A protein surface that mixes small hydrocarbon side chains with carboxylates poses a double problem: a binder must cover the greasy parts without stranding charged groups away from water. The site considered here, on a DUF4625 domain-containing protein from Fluviicola, was such a surface, built mostly from strands with loop and helix alongside. All structures and binding effects described here were inferred by computation, and none was observed.

Target sequence: MNKMVRKIGFMSVIAVLLVMGSCKKKDPSILKVFVRSANNELVNNAKVILIADVDSEPATPAYVDTVQSNSSGFATFDMQEFFDLLGKKETTGYFDVLVKKDTSEGSGYIRCRAHITNVITINLN

Starting nanobody: EVQLVESGGGLVQPGGSLRLSCAASGVTFRANEMGWFRQAPGKGREFVATHLRVDDFGRTNYADSVKGRFTISRDNAGNSVYLQMNSLRAEDTAVYYCLFRRLRTPSRTESGDYWGQGTQVTVSS

A model of the two together, with the target as the first chain:
């Protein structure tokens, strides 16, 4: 009884591991925005706005998202929803990044690619 | 259903001024772009100016051909957009269409463009 139960359990574990291993192919699509003050210090709770550049070449489908920076001085955007809009053949989007904290502002522009962590730093004035 | 009411078109001499107005009704969205496109006879619809609104952020964008001559603004409620057109030229003659663009967000509202019926602007001696 114990030998047969161990054999069945072993086969089940192998089959589950093989299936799980074949399902993971792609890294997440992420944009990380670092926010720095004029003195190059970390900025917490800055409002970060991501805006697709619909006039880019190739055009980026209209999209907006807003995230606040954290205590480590960055905001993270999950780009999966945006890249789902593009379908399978397009893997790039172009975005304006706007940041505001109290009366300070900053902006930047980035080409985001699917399935990587895209990174930009925005300095506030 | 967004409805747009345009006004302010007319006939004006070169170097003159006009002010276009467009009021949106039916829906209000936290992230939208309102503005103006124009179409001369036999030509495609051409971008003129837009005002992006995301909560308390606002940003304007202008076609190169109108920078310094046209000014877009939005009322405090954000449901109306205005185009002040100064130093008008014959090449500005067109039907001007108001655009309301609902932007996609992670909250999953479909994007969509809503157009006014157009107002004629004619710049002629």
């Amino acid at each position: 009884m114990n030998k047969m139960v161990r054999k069945i359990g072993f086969m089940s574990v192998i089959a589950v591991l093989l299936v799980m291993g074949s399902c993971k192919k792609k890294d997440p699509s992420i944009l990380k925005v670092f926010v720095r003050s004029a003195n190059n210090e970390l900025v917490n709770n800055a409002k970060v706005i991501l805006i697709a550049d619909v006039d880019s070449e190739p055009a980026t489908p209209a999209y907006v998202d807003t995230v606040q920076s954290n205590s480590s001085g960055f905001a993270t955007f999950d780009m999966q929803e945006f890249f789902d809009l593009l379908g399978k053949k397009e893997t790039t989007g172009y975005f304006d990044v706007l940041v505001k904290k109290d009366t300070s502002e900053g902006s930047g522009y980035i080409r985001c690619r699917a399935h990587i962590t895209n990174v930009i730093t925005i300095n506030l004035n | 259903e967004v409805q747009l009411v345009e006004s302010g078109g007319g006939l004006v001499q070169p170097g003159g001024s006009l002010r276009l107005s467009c009021a949106a009704s039916g829906v209000t969205f936290r992230a939208n772009e309102m503005g103006w496109f124009r179409q001369a006879p036999g030509k495609g619809r051409e971008f003129v100016a837009t005002h992006l609104r995301v909560d308390d952020f606002g940003r304007t964008n202008y076609a190169d051909s109108v920078k310094g001559r046209f000014t877009i603004s939005r009322d405090n409620a954000g449901n109306s957009v205005y185009l002040q057109m100064n130093s008008l030229r014959a090449e500005d003659t067109a039907v001007y269409y108001c655009l309301f663009r609902r932007l996609r967000t992670p909250s999953r509202t479909e994007s969509g463009d809503y157009w006014g019926q157009g107002t004629q602007v004619t710049v002629s001696s």

Residues are numbered sequentially along each chain, without an antibody numbering scheme. The starting nanobody, which had no reliable modelled pose, served as the first lead.

The first step put glutamate in place of Asp55 in the binder's CDR2, with serine in place of Thr105 and glutamate in place of Arg108 in CDR3. Predicted affinity was essentially unchanged. Neither version docked convincingly, so there were no contacts to interpret, and the start remained the current lead.

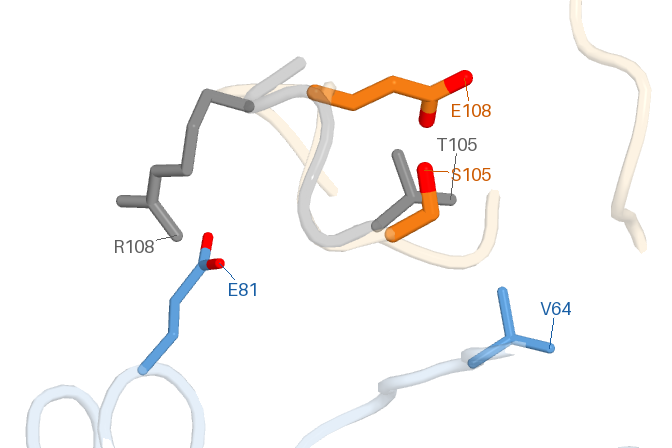
Serine in place of Thr105 and glutamate in place of Arg108 near target Val64 and Glu81, with old side chains gray, new ones orange and target residues blue. Only one of the repeated predictions is pictured each time, with dashes for its possible hydrogen bonds; a bond that most other predictions lack is treated as absent in the text.

With glutamate in place of Asp56 and asparagine in place of Arg59, both in CDR2, the nanobody underperformed in silico. The pair lengthened an acid and removed a positive charge, but the pose was still uncertain and offered no explanation. Both were dropped.

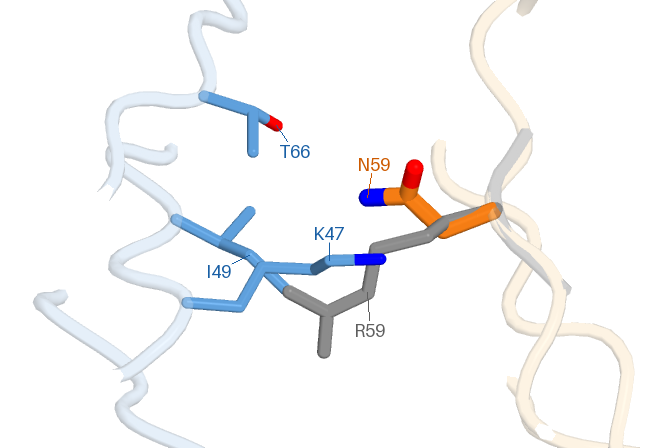
Asparagine in place of Arg59 near target Lys47, Ile49 and Thr66, with the old binder laid onto the new pose.

Arginine in place of Thr109, alone in CDR3, was predicted to bind better. A defined pose emerged, with Arg109 forming a salt bridge to Glu81 on a target helix. The long cationic side chain plausibly supplied an anchor that threonine could not, and this became the current lead.

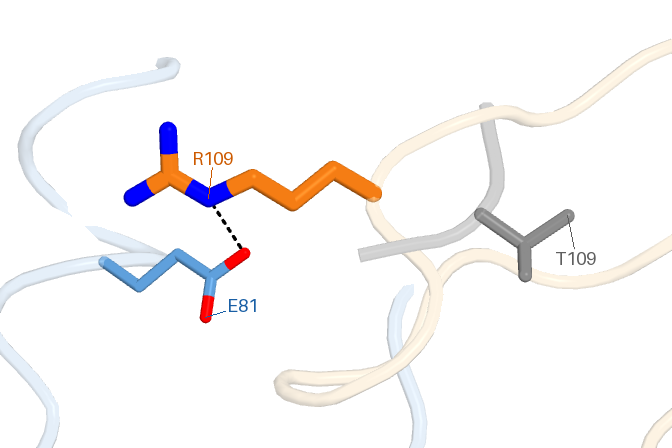
Arginine in place of Thr109, with target Glu81.

Next came tyrosine in place of Val54 in CDR2, plus tyrosine in place of Leu103 and glycine in place of Ser111 in CDR3. Predicted affinity was lower. In the lead, binder Val54 had rested on target Ile49 and Val64, Leu103 had also touched Val64, and Ser111 had no stable partner. The variant could not be placed reliably, leaving the cause open, and was set aside.

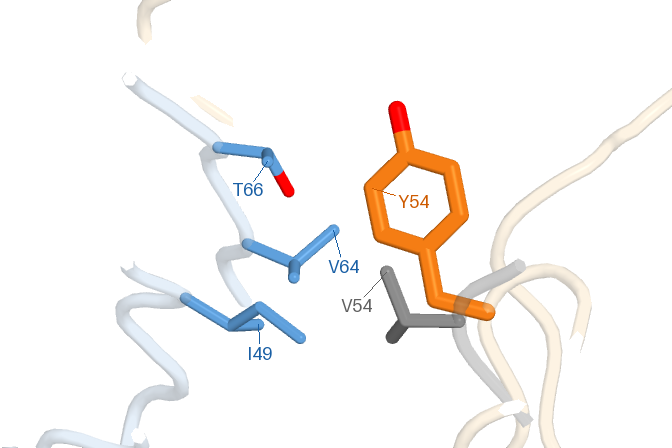
Tyrosine in place of Val54 near target Ile49, Val64 and Thr66, with the variant laid onto the earlier design's pose.

Isoleucine in place of Leu52 in CDR2, together with methionine in place of Leu103, was predicted to bind far more weakly. The leucines had lain against target Ile51 and Val64, respectively, and the variant had no dependable pose. Both replacements were hydrophobic, so shape may have mattered more than greasiness. The lead was unchanged.

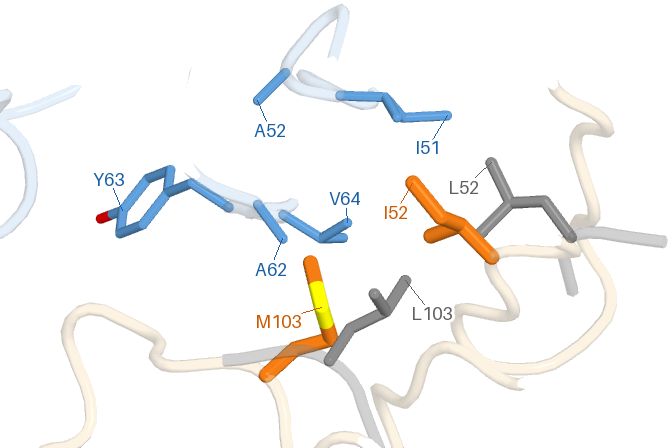
Isoleucine in place of Leu52 and methionine in place of Leu103, with target Ile51, Ala52, Ala62, Tyr63 and Val64.

The following step combined tyrosine in place of Phe29 in CDR1 with tyrosine in place of both Val54 and Leu103. It outperformed the current lead in silico by a wide margin and replaced it. Tyr54 kept valine's contacts, extended to target Asp65 and Thr66, and hydrogen-bonded to the Thr66 backbone. Tyr103 spread across target Ala62, Tyr63 and Val64. Broad rings with polar tips seemed suited to this partly polar surface.

Nearby, binder Arg104 lost a salt bridge to Glu81 and gained a backbone hydrogen bond with Ala62, and Thr105 eased off Val64. Binder Arg59 and Arg101 settled against Ile51 and Ala62, respectively. Position 29 made no lasting contact before or after. Since the tyrosines at 54 and 103 had fared poorly alongside Gly111, either that glycine had hurt or Tyr29 helped indirectly, or both.

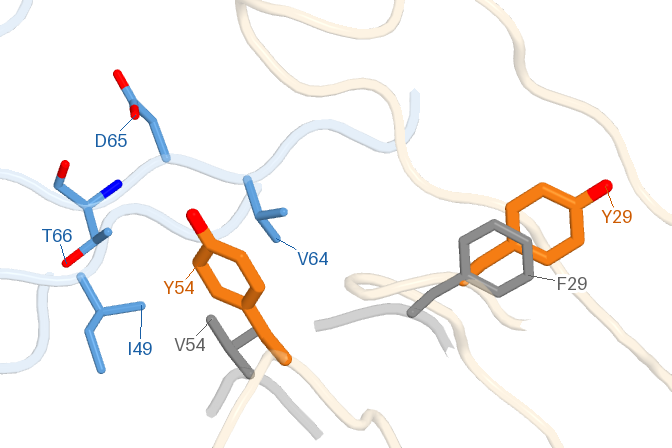
Tyrosine in place of Val54 and of Phe29, with target Ile49, Val64, Asp65 and Thr66.

Methionine in place of Leu52 and threonine in place of Gly58, both in CDR2, gave higher predicted affinity. Met52 covered target Ile51 as leucine had, and position 58 stayed out of steady contact. Binder Tyr54 added a hydrogen bond to Thr66, while Arg59 left Ile51. A small adjustment of the loop may have been responsible, and both substitutions were carried forward.

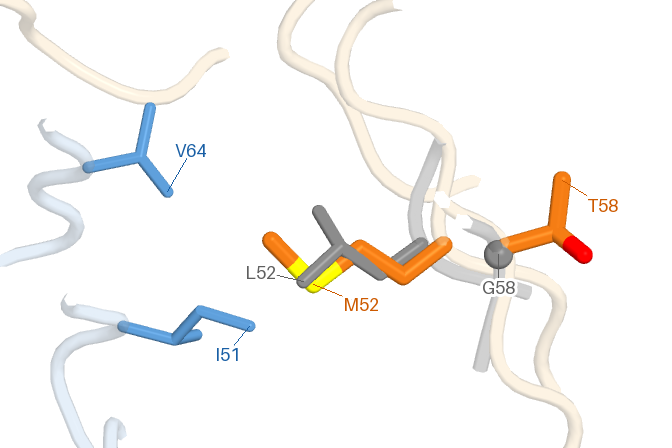
Methionine in place of Leu52 and threonine in place of Gly58, with target Ile51 and Val64.

A variant with tryptophan in place of Tyr103 and serine in place of Thr105 was predicted to bind worse. The larger ring reached additionally to target Ile51 and Ala52, and Ser105 sat on Val64, which threonine had only grazed. However, binder Met52 lost Ile51, Tyr54 lost its bond to the Thr66 backbone, and Arg101 lost target Val54. The indole may have gained surface by displacing its neighbours. Neither substitution was kept.

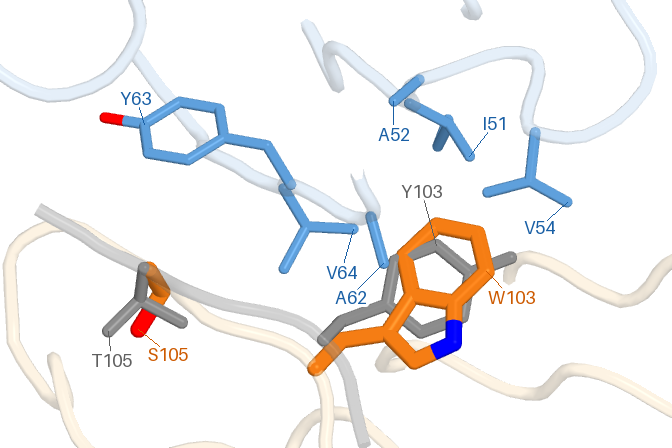
Tryptophan in place of Tyr103 and serine in place of Thr105, with target Ile51, Ala52, Val54, Ala62, Tyr63 and Val64.

Proline in place of Asp56 left predicted affinity much lower and was discarded. The aspartate's salt bridge with target Lys47 gave way to simple packing. Binder Met52 also left Ile51, and Tyr54 lost both Asp65 and its bond to the Thr66 backbone, suggesting that proline distorted CDR2 besides removing a charge.

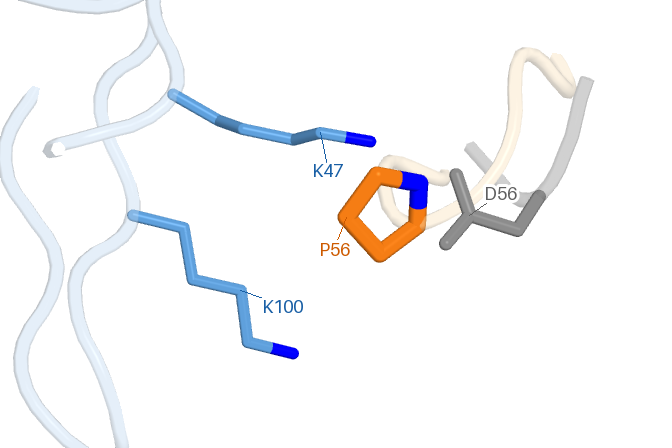
Proline in place of Asp56, with target Lys47 and Lys100.

With tryptophan in place of Tyr54 and histidine in place of Arg59, the design underperformed badly in silico and was not retained. Tyr54 had been hydrogen-bonded to target Thr66, and Arg59 paired with target Asp96; the variant had no credible pose. Tryptophan lacks the hydroxyl, and histidine is shorter and mostly neutral, so either could have been costly.

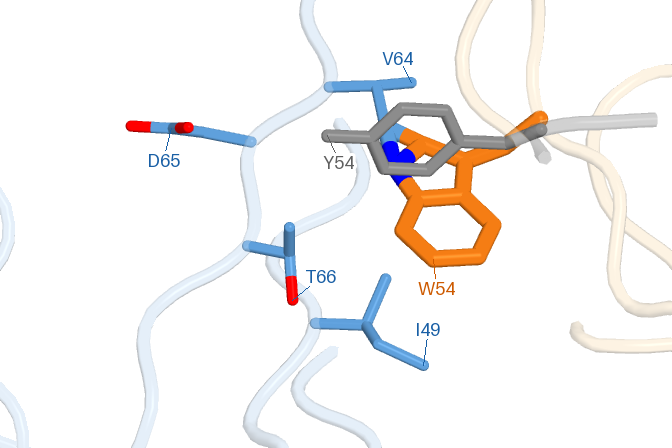
Tryptophan in place of Tyr54, with target Ile49, Val64, Asp65 and Thr66.

Isoleucine in place of Pro106 in CDR3 was predicted to bind much more weakly. Proline had fitted against target Tyr63 and Asp65, whereas isoleucine only brushed those residues, Val64 and Glu81. The compact ring probably both fitted the surface and held the loop in shape, and the current lead kept it.

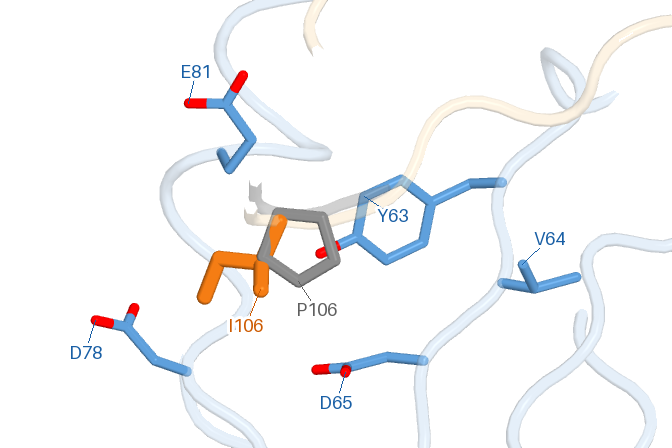
Isoleucine in place of Pro106, with target Tyr63, Val64, Asp65, Asp78 and Glu81.

Glycine in place of Asp55 and serine in place of Arg108 outperformed the current lead in silico and were adopted. Neither position held a steady target contact in either form, and binder Tyr54 actually lost one hydrogen bond to Thr66. The contacts did not explain the gain.

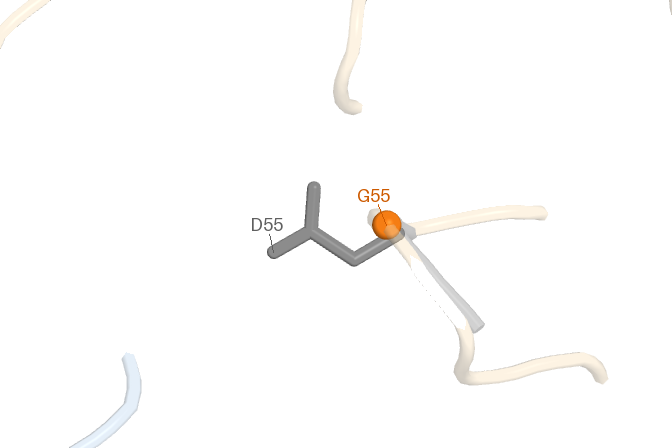
Glycine in place of Asp55, with no target residue close enough to be drawn.

For aspartate in place of Tyr103 with alanine in place of Pro106, predicted affinity was far lower. Tyrosine had covered target Val54, Ala62, Tyr63 and Val64, proline had met Tyr63 and Asp65, and no trustworthy pose remained. A carboxylate on that nonpolar patch and a looser loop were both plausible causes. The pair was rejected.

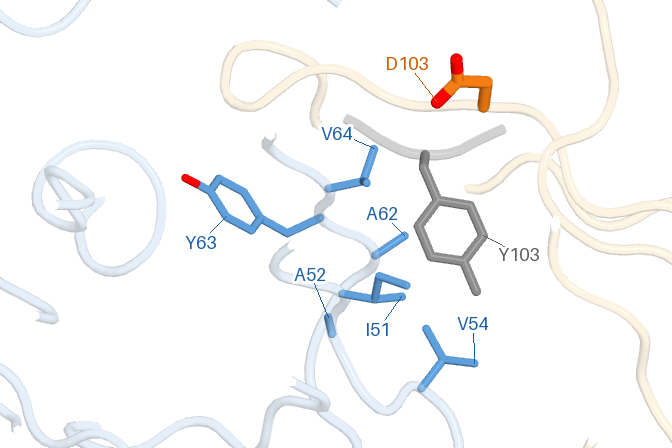
Aspartate in place of Tyr103, with target Ile51, Ala52, Val54, Ala62, Tyr63 and Val64.

Another step placed serine in place of Arg30 and proline in place of Ala31 in CDR1, with leucine in place of Met52. The result was predicted to bind more tightly and became the current lead. Pro31 sat against target Val64, which alanine had scarcely reached. The restored Leu52 still covered Ile51, and position 30 had no steady partner. Binder Tyr54 regained its hydrogen bond to Thr66, while Tyr103 lost target Val54. Fuller burial of Val64 may have helped, though no substitution was isolated.

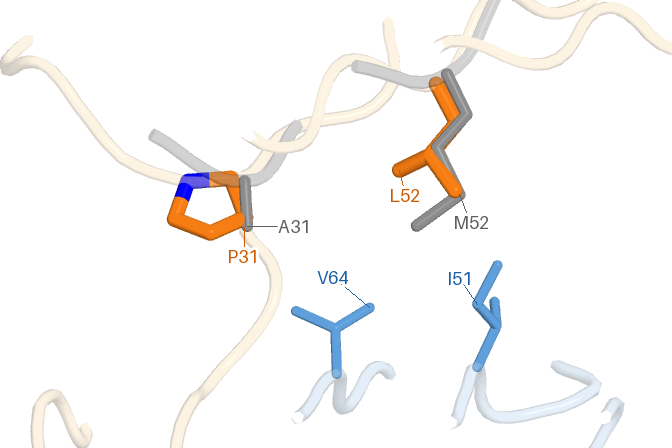
Leucine in place of Met52 and proline in place of Ala31, with target Ile51 and Val64.

Tryptophan in place of Tyr54, now paired with leucine in place of Tyr103, was predicted to bind far worse. The tyrosines had spanned the target strand through Thr66 from neighbouring Ala62, and without them the pose became unreliable. Both Trp54 variants had now lost their pose, hinting at a poor fit, although each carried a second change. The tyrosines stayed.

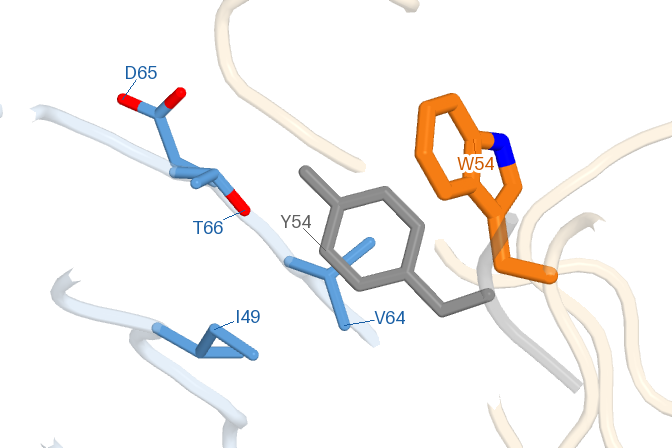
Tryptophan in place of Tyr54 near target Ile49, Val64, Asp65 and Thr66, with the variant laid onto the earlier design's pose.

Aspartate in place of Glu33 in CDR1, with serine in place of Arg101 and methionine in place of Thr105 in CDR3, underperformed heavily in silico. Glu33 had only skimmed target Val54, and Thr105 had skimmed Tyr63 and Val64, but Arg101 had lain against target Val54 and Ala62. Losing that long side chain could explain the absence of a settled pose, as could crowding at 105. None was carried forward.

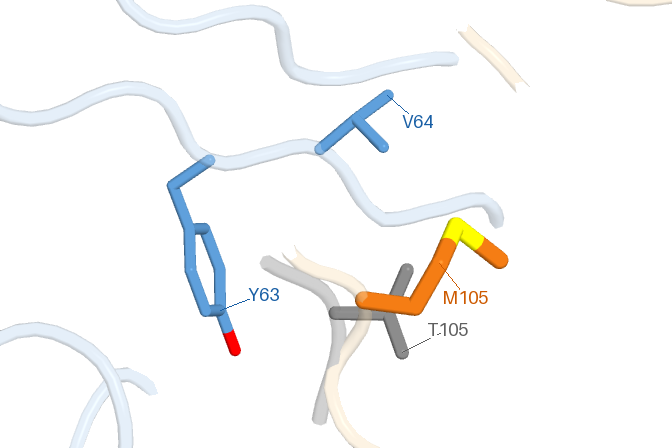
Methionine in place of Thr105, with target Tyr63 and Val64.

Serine in place of Pro31 and leucine in place of Thr105 gave much lower predicted affinity. Ser31 hardly reached target Val64, and Leu105 touched Tyr63 and Val64 as lightly as threonine had. Binder Tyr103 picked up target Val54 and Arg104 picked up Tyr63, but the Arg109 salt bridge to Glu81 disappeared. The losses apparently outweighed the new packing, and the lead stood.

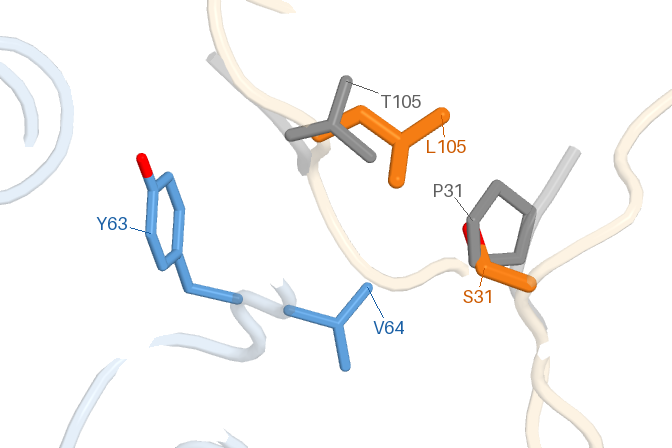
Leucine in place of Thr105 and serine in place of Pro31, with target Tyr63 and Val64.

A CDR3 with methionine in place of Tyr103, phenylalanine in place of Arg104 and tyrosine in place of Thr105 was predicted to bind far more weakly. In the lead, Tyr103 had covered target Ala62 through Val64, Arg104 had paired its backbone with Ala62 and Val64 while leaning on Leu85, and Thr105 had made only glancing contact. The variant had no convincing pose, perhaps because the reshaped segment could not lie along the strand, and it was dropped.

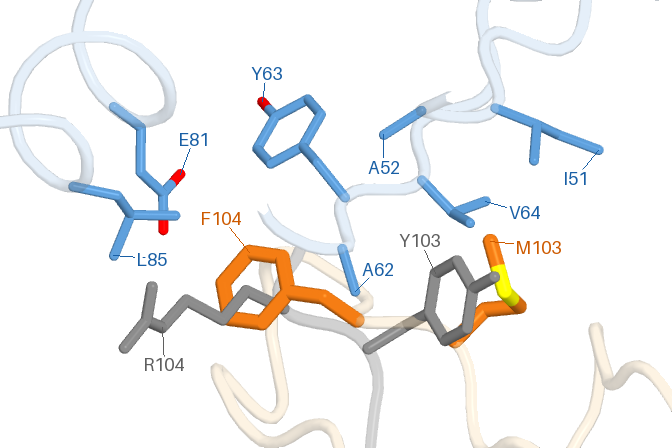
Phenylalanine in place of Arg104 and methionine in place of Tyr103, with target Ile51, Ala52, Ala62, Tyr63, Val64, Glu81 and Leu85.

The best design overall was the lead that had acquired Ser30, Pro31 and the restored Leu52. It also carried Tyr29, Tyr54, Gly55, Thr58, Tyr103, Ser108 and Arg109. It had a confidently modelled interface and was predicted to bind far better than the start.

Final nanobody: EVQLVESGGGLVQPGGSLRLSCAASGVTYSPNEMGWFRQAPGKGREFVATHLRYGDFTRTNYADSVKGRFTISRDNAGNSVYLQMNSLRAEDTAVYYCLFRRYRTPSSRESGDYWGQGTQVTVSS

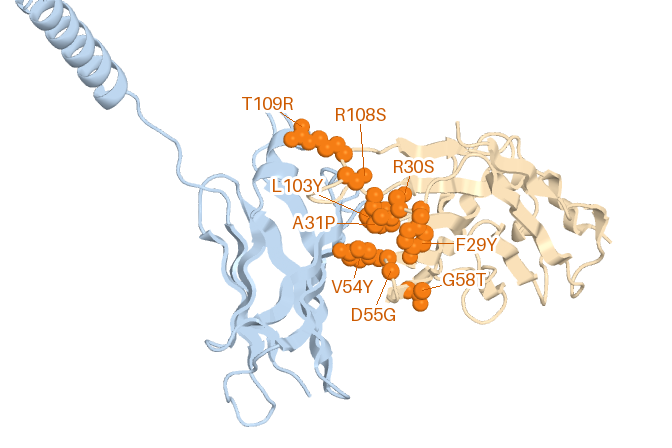
The whole final complex, with the target pale blue, the binder pale orange and side chains that differ from the start as orange spheres.

The predictions favored covering target Ala62 through Thr66 with rings: Tyr54 and Tyr103 in the binder for broad packing, with Tyr54 also hydrogen-bonding to Thr66, and compact prolines at 31 and 106. Backbone hydrogen bonds from binder Arg104 ran along the same stretch. Beside it, target Ile49, Ile51 and Leu98 took hydrophobic cover from binder Phe57, with leucine or methionine at 52 on Ile51, while Arg101 lay over target Val54 and Ala62.

Around this core, the predictions favored complementary charge: binder Arg109 for Glu81, the only gain isolated by a single substitution, and Arg59 for Asp96. Binder Asp56, which had paired with Lys47 in an earlier lead, was also worth keeping. The clearest things to avoid were proline at 56 and isoleucine at 106. On weaker evidence from combined substitutions, the predictions also disfavored tryptophan at 54 or 103, an acid at 103 and bulky side chains at 105.